The target was the large ribosomal subunit protein bL21 from Cyanobacteriota.

Target sequence: MAYAIIAAGGTQLRVEPGRFYDINRLPMEADEKITIDQVLMVENGGEVSVGQPLVEGASVSGTIVSHLRGKKVIVYKMQPKKKTRKKQGHRQDLTRVMVDSITVGGQTISSDSADSSDSDSSD

Starting minibinder: GYYEYYTRNHPNYLMIFELARLIRRARREGRSRARIEYYARYFLYYYRRVERAGALIPEARRMYREFMQ

A model of the two together, with the target as the first chain:
Amino acid sequence: MAYAIIAAGGTQLRVEPGRFYDINRLPMEADEKITIDQVLMVENGGEVSVGQPLVEGASVSGTIVSHLRGKKVIVYKMQPKKKTRKKQGHRQDLTRVMVDSITVGGQTISSDSADSSDSDSSD
Amino acid sequence: GYYEYYTRNHPNYLMIFELARLIRRARREGRSRARIEYYARYFLYYYRRVERAGALIPEARRMYREFMQ
């Protein structure tokens, strides 16, 4: 019952603990931990903190899951080769990040951790 | 939800729509005029940034009229 809005990869995401999100590629390895401190808003059980632009003392902790190198565009098969050969560049490189927890006001909210009492509140 | 769809126009639309949801919820509960004003203040903050970028959509203008009267 908690979520945050963060700024990552030049965009904004609404994230919840225990979910993965695809963002612009990060120079990090799978299983590496990441902390995102660009938190614009947090809601925790009806308590809302809104930053201007960042919520003081808030962060989101995550784990790098994998990198996705596929082109989301399937039109390569249906359409025209951009050139006589395959093209390069102009593809979306993404990193899938598992969001492990949200920290705000000294409280850590996790869906997967025994440390948090609010984990797995999926109603 | 297609929050990604709206943020293509400007990244602040996610905050705009989220604050709008919070305002409407607070009004439905019939309480917290101070809370509604608090959310409306931040709604306006992000709204003005989108306005300056020339990226307002009709739905955002409608929300502005609805919340700022």
């Amino acid at each position: 019952m908690a979520y945050a809005i963060i700024a990552a990869g030049g965009t904004q995401l609404r994230v919840e603990p225990g979910r993965f999100y695809d963002i612009n590629r990060l120079p990090m390895e799978a299983d590496e931990k990441i902390t995102i401190d660009q938190v614009l808003m947090v809601e925790n059980g009806g308590e809302v903190s809104v930053g201007q632009p960042l919520v003081e003392g808030a962060s989101v902790s995550g784990t790098i899951v994998s990198h996705l190198r596929g082109k989301k565009v399937i039109v390569y098969k249906m359409q025209p080769k951009k050139k006589t050969r395959k093209k390069q560049g102009h593809r979306q490189d993404l990193t899938r990040v598992m969001v492990d927890s949200i920290t705000v006001g000294g409280q850590t909210i996790s869906s997967d951790s025994a440390d948090s009492s609010d984990s797995d509140s999926s109603d | 939800g297609y929050y990604e769809y709206y943020t293509r126009n400007h990244p602040n639309y996610l905050m705009i729509f989220e604050l709008a949801r919070l305002i409407r919820r607070a009004r439905r509960e019939g309480r917290s005029r101070a809370r509604i004003e608090y959310y409306a203040r931040y709604f306006l903050y992000y709204y003005r940034r989108v306005e300056r970028a020339g990226a307002l959509i009709p739905e955002a203008r409608r929300m502005y009229r609805e919340f700022m009267q």

Every structure and every effect on binding described here was predicted by computer, not measured.

The first round gave reason to expect that N12D+Y42V made binding stronger. On the binder's second helix, Asp12 kept the hydrogen bond that asparagine had made to target Gln12, and a carboxylate may have been the better acceptor. On the third helix, the smaller Val42 stayed against target Val50 but let go of Gln52. Binder Pro11, Met15 and Tyr39 gained contacts with target Thr11, Gln12 and Val50, respectively, while binder Glu18 lost some packing but escaped the like charge of target Glu43. Neither edit could be credited alone, and both entered the template, the best design so far.

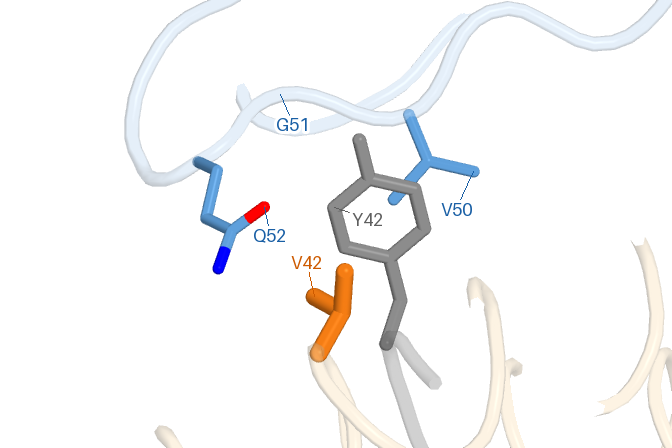
Y42V beside target Val50 and Gln52, with the old side chain gray, the new one orange and target residues blue. In every panel, a dashed line is a polar contact in that particular model; the text goes by what most predictions agree on, which may be fewer bonds.

As for P11L+M15Y, the binder ended up with far weaker predicted binding than the template. Its Met15 had lain among target Ile5, Gln12, Leu40 and Met41, and its Pro11 against Thr11. The variant could not be placed reliably, leaving no new contacts to inspect. A rigid tyrosine ring may have fitted poorly where flexible methionine had served, though losing the proline could also have contributed.

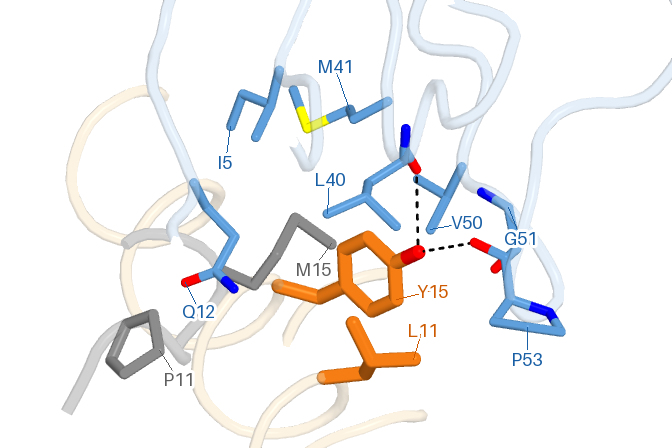
P11L+M15Y with target Ile5, Gln12, Leu40, Met41 and Val50.

Introducing P11V was predicted to leave binding about intact. Valine rested on target Thr11 as proline had, suggesting that another compact, nonpolar side chain could do the same work. The template was unchanged.

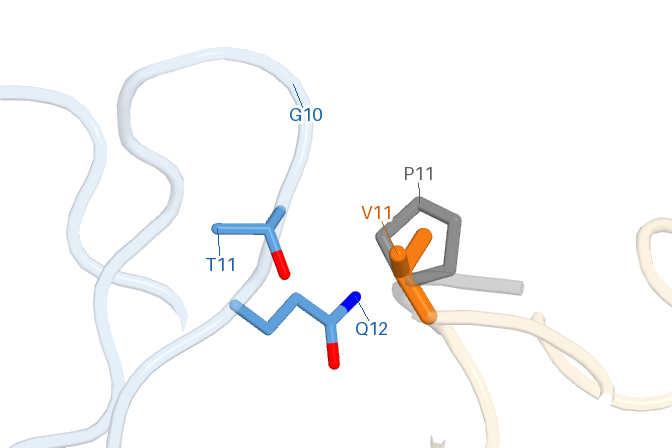
P11V beside target Gly10, Thr11 and Gln12.

There was reason to expect that L14Y made binding much weaker. Leu14, on the binder's second helix, had nestled against the target's strand residues Ile5, Gln12, Leu13 and Arg14, whereas tyrosine reached only Gln12. Binder Pro11 also parted from target Thr11, and binder Met15 lost its packing and backbone hydrogen bond with Gln12. The ring was probably too large for the site and pushed its neighbors away.

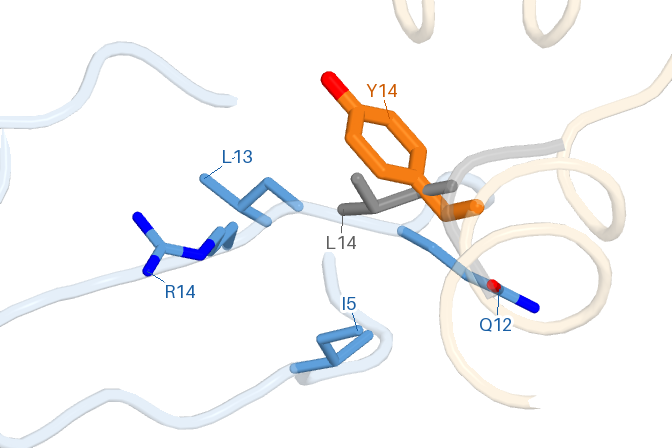
L14Y with target Ile5, Gln12, Leu13 and Arg14.

With Y38T, the binder ended up binding better in the prediction. Tyr38, on its third helix, had leaned on target Val50 and hydrogen-bonded to that residue's backbone, while threonine merely grazed target Gln52. Those losses did not explain the gain, but binder Tyr39 now met target Val48, so removing the ring may have let the helix settle. Thr38 joined the template.

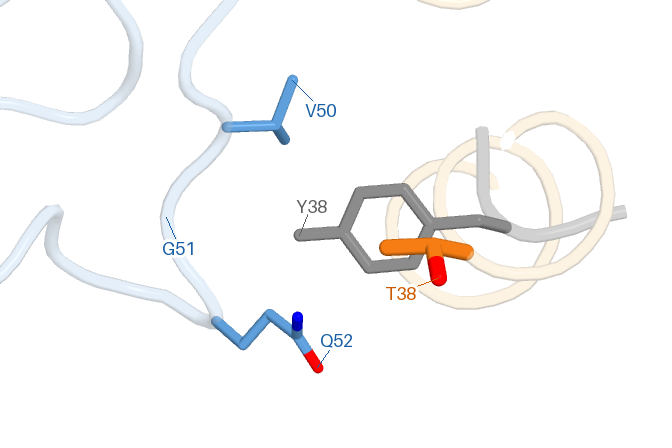
Y38T near target Val50, Gly51 and Gln52.

Introducing P11E was expected to lower binding. Glutamate traded proline's packing on target Thr11 for a hydrogen bond to its backbone. Meanwhile, binder Leu14 lost touch with target Arg14, and binder Met15 no longer packed against target Gln12. The new polar bond apparently did not repay the looser fit.

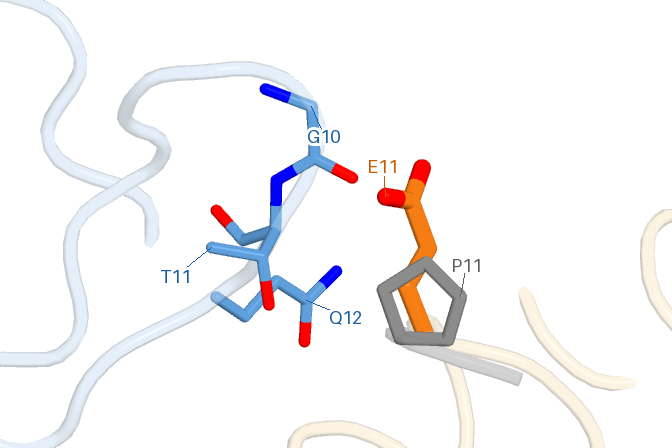
P11E with target Gly10, Thr11 and Gln12.

The next round gave reason to expect much weaker binding from D12L+V42F. Binder Leu12 could not make aspartate's hydrogen bond and only brushed target Gln12, while binder Phe42 touched target Val50 and Gln52, as valine did in this template. The third helix gained contacts with the target's loop at Gly51 and Gln52, but binder Pro11 and Met15 lost their hold on target Thr11 and Gln12, and binder Arg21 approached the like charge of target Arg14. Gains at the loop seemed a poor exchange for losses along the strand.

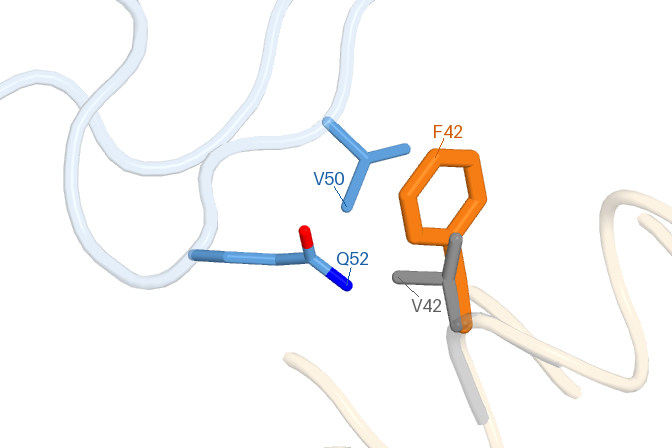
V42F beside target Val50 and Gln52, with the old binder laid onto the new pose.

As for M15H+R21Q, modelled binding ended up far worse, and no dependable pose emerged. In the template, Met15 had covered the target's nonpolar patch at Ile5, Leu40 and Met41, and Arg21 had made a hydrogen bond to target Tyr3 and a salt bridge to Glu43. Histidine was more polar than methionine, and glutamine lacked the charge for a salt bridge, so either edit could have been responsible.

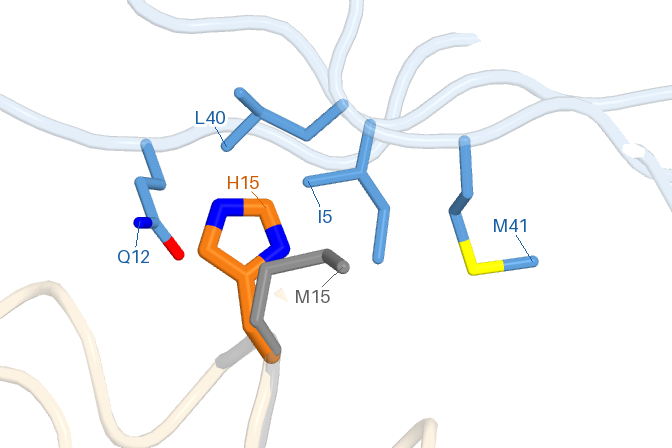
M15H with target Ile5, Gln12, Leu40 and Met41, the variant laid onto the earlier design's pose.

Introducing T7Q+R61K was predicted to raise binding. Thr7, on the binder's first helix, had made no lasting contact, but the longer glutamine formed hydrogen bonds to target Thr11 and the backbone of Gln12. Position 61, on the fourth helix, engaged the target neither before nor after. Gln7 was therefore the likelier cause, although it was not tested alone. Both edits were carried into the template.

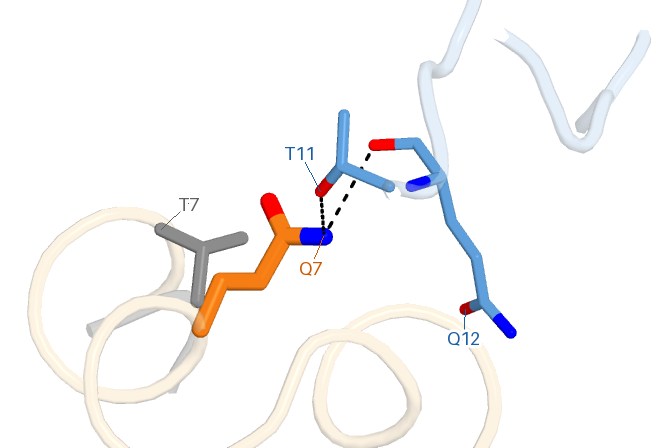
T7Q beside target Thr11 and Gln12, with the old binder laid onto the new pose.

There was reason to expect that Y6F+L14N weakened binding greatly. Binder position 6 had no stable contact with either ring. At position 14, asparagine retained target Gln12 but gave up Ile5, Leu13 and Arg14, just as tyrosine had. Binder Glu18 gained packing on target Tyr3 and Met41 but again approached Glu43. Since a large aromatic and a small amide lost the same contacts, the site appeared to need both leucine's shape and its nonpolar surface.

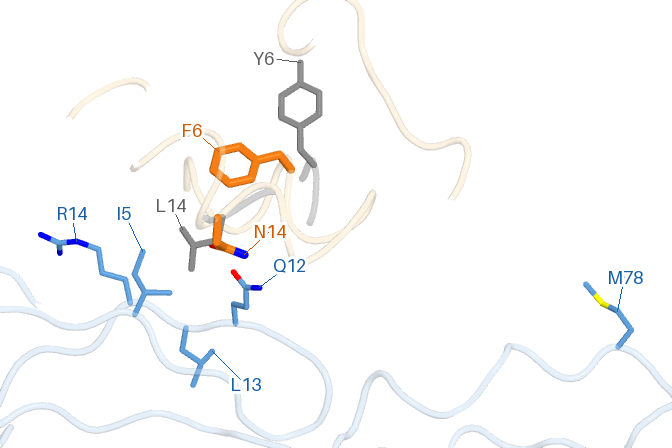
Y6F+L14N with target Ile5, Gln12, Leu13, Arg14 and Met78.

With P11R+M15V, the binder ended up far worse in computed binding and could not be positioned with confidence. Arginine put a long, charged chain where proline had rested on target Thr11, and valine may have been too short to span target Ile5, Leu40 and Met41. Every pair that replaced binder Met15 had now left the pose uncertain, which implicated that residue without isolating it.

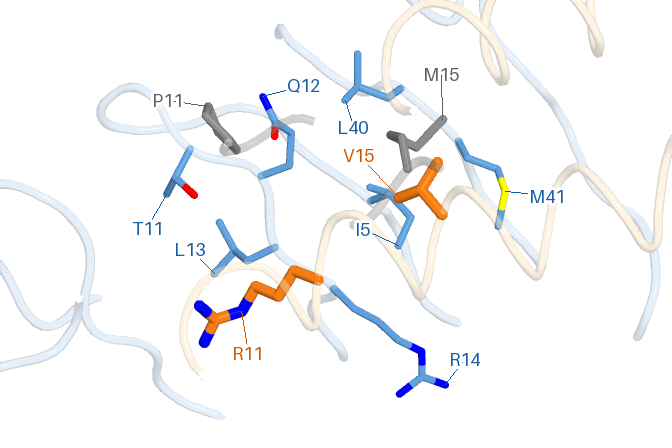
P11R+M15V with target Ile5, Thr11, Gln12, Leu40 and Met41.

Introducing R8W+I57L was expected to leave binding much as it was. Neither position 8, on the binder's first helix, nor position 57, in a binder loop, held a persistent contact before or after. Even a large tryptophan apparently added nothing without a partner, and the template stayed as it was.

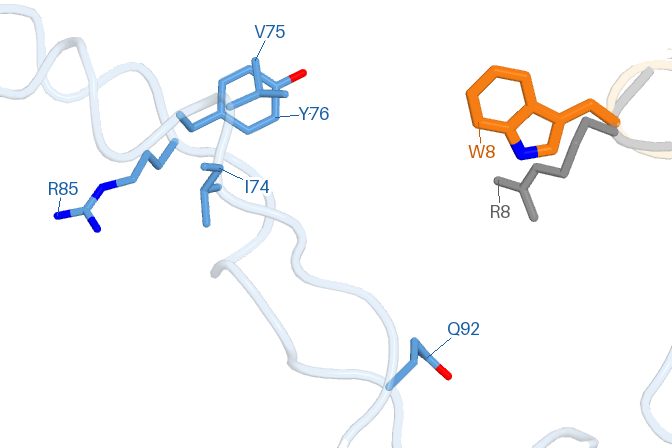
R8W with target Ile74, Val75, Tyr76, Arg85 and Gln92.

For R8F+D12L, there was reason to expect much weaker binding. Binder position 8 again did not engage the target. Leu12 lost aspartate's hydrogen bond to target Gln12 and scarcely reached that residue, and binder Gln7 lost its bond to the Gln12 backbone. Because position 8 had tolerated another aromatic, and D12L had featured in an earlier large loss, the missing polar contact was the more plausible cause.

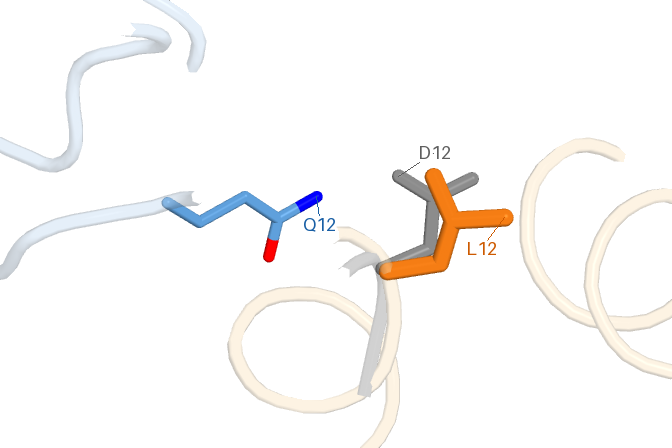
D12L beside target Gln12.

As for V42G+I57P, predicted binding ended up far worse, and the binder shifted on the target. Glycine had no side chain to replace valine's contact with target Val50, and new packing of binder Glu18 on target Tyr3 did not compensate. Glycine might also have loosened the third helix, while Pro57, though making no regular target contact, might have strained the binder's loop.

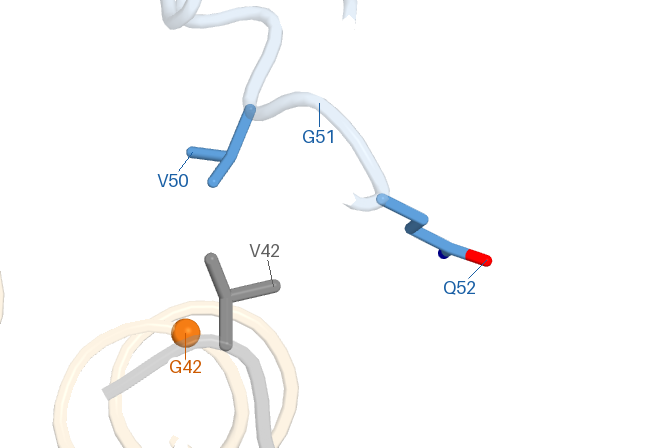
V42G near target Val50, Gly51 and Gln52.

Introducing Y5V+V42L was predicted to lower binding. Binder Leu42 kept valine's contact with target Val50 and added Gly51 and Pro53, while binder position 5 had no settled contact in either form. The contacts did not explain the decline. Leucine may have crowded the loop, or losing Tyr5 may have disturbed the binder's own fold.

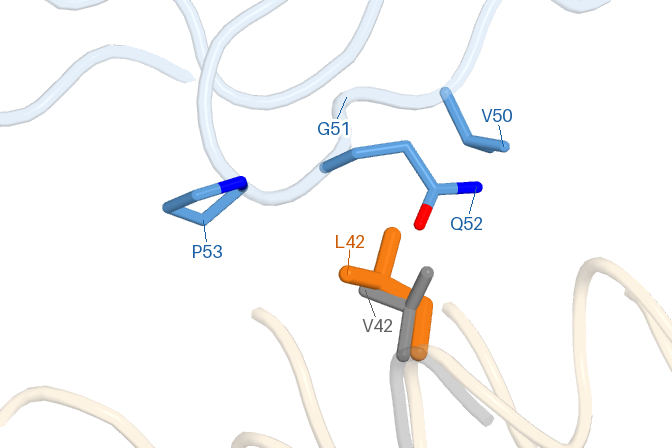
V42L with target Val50, Gly51, Gln52 and Pro53.

There was reason to expect that P11S made binding weaker. Serine kept proline's contact with target Thr11 and added packing on Gln12 and a hydrogen bond to its backbone, but binder Gln7 lost its own bond to that backbone. As with glutamate, a polar residue at position 11 seemed to gain its bond at a neighbor's expense.

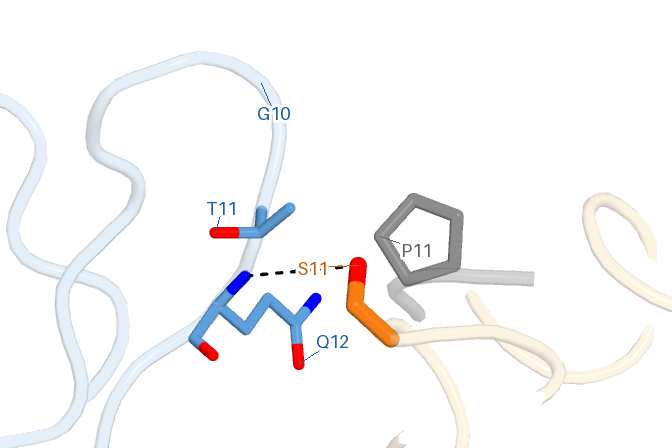
P11S beside target Gly10, Thr11 and Gln12.

The best design overall carried T7Q+N12D+Y38T+Y42V+R61K. Its predicted binding was far better than that of the starting design, and its interface was modelled with confidence.

Final sequence: GYYEYYQRNHPDYLMIFELARLIRRARREGRSRARIETYARVFLYYYRRVERAGALIPEAKRMYREFMQ

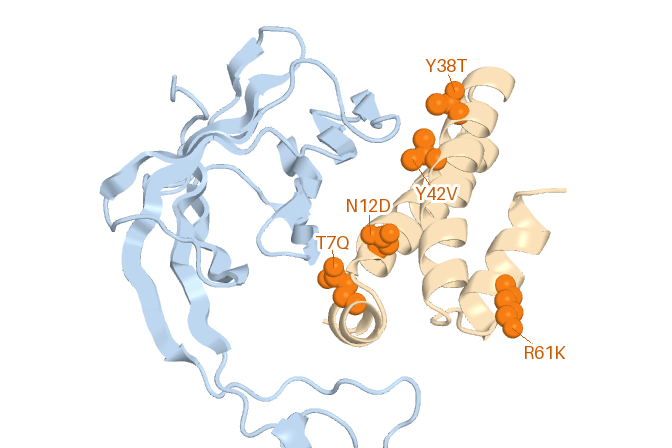
The final complex, with the target pale blue, the binder pale orange and the side chains that differ from the start as orange spheres.

The predictions favored a binder whose second helix laid nonpolar side chains across the target's strands: Leu14 against target Ile5 and Gln12 through Arg14, Met15 against target Ile5, Leu40 and Met41, and Leu22 against target Met41 and Val48. At one edge, they favored hydrogen-bonding partners for target Thr11 and Gln12, supplied by binder Gln7 and Asp12, with a compact proline or valine at position 11. At the other, binder Glu18 and Arg21 bonded to target Tyr3, and binder Arg21 and Arg25 paired with target Glu43, although these contacts, like those of Leu22, were never tested singly. Binder Leu19, Tyr39 and Val42 gathered around target Val50, and binder Tyr45 lay on target Pro53. Near this loop, modest side chains fared best, with threonine at binder position 38 and valine at 42.

The predictions disfavored an aromatic or polar replacement for binder Leu14, a polar residue at 11, and combinations that replaced Met15, put leucine at 12, or enlarged or removed the Val42 side chain. Added contacts did not ensure stronger predicted binding, particularly when they came at the cost of existing ones around target Gln12.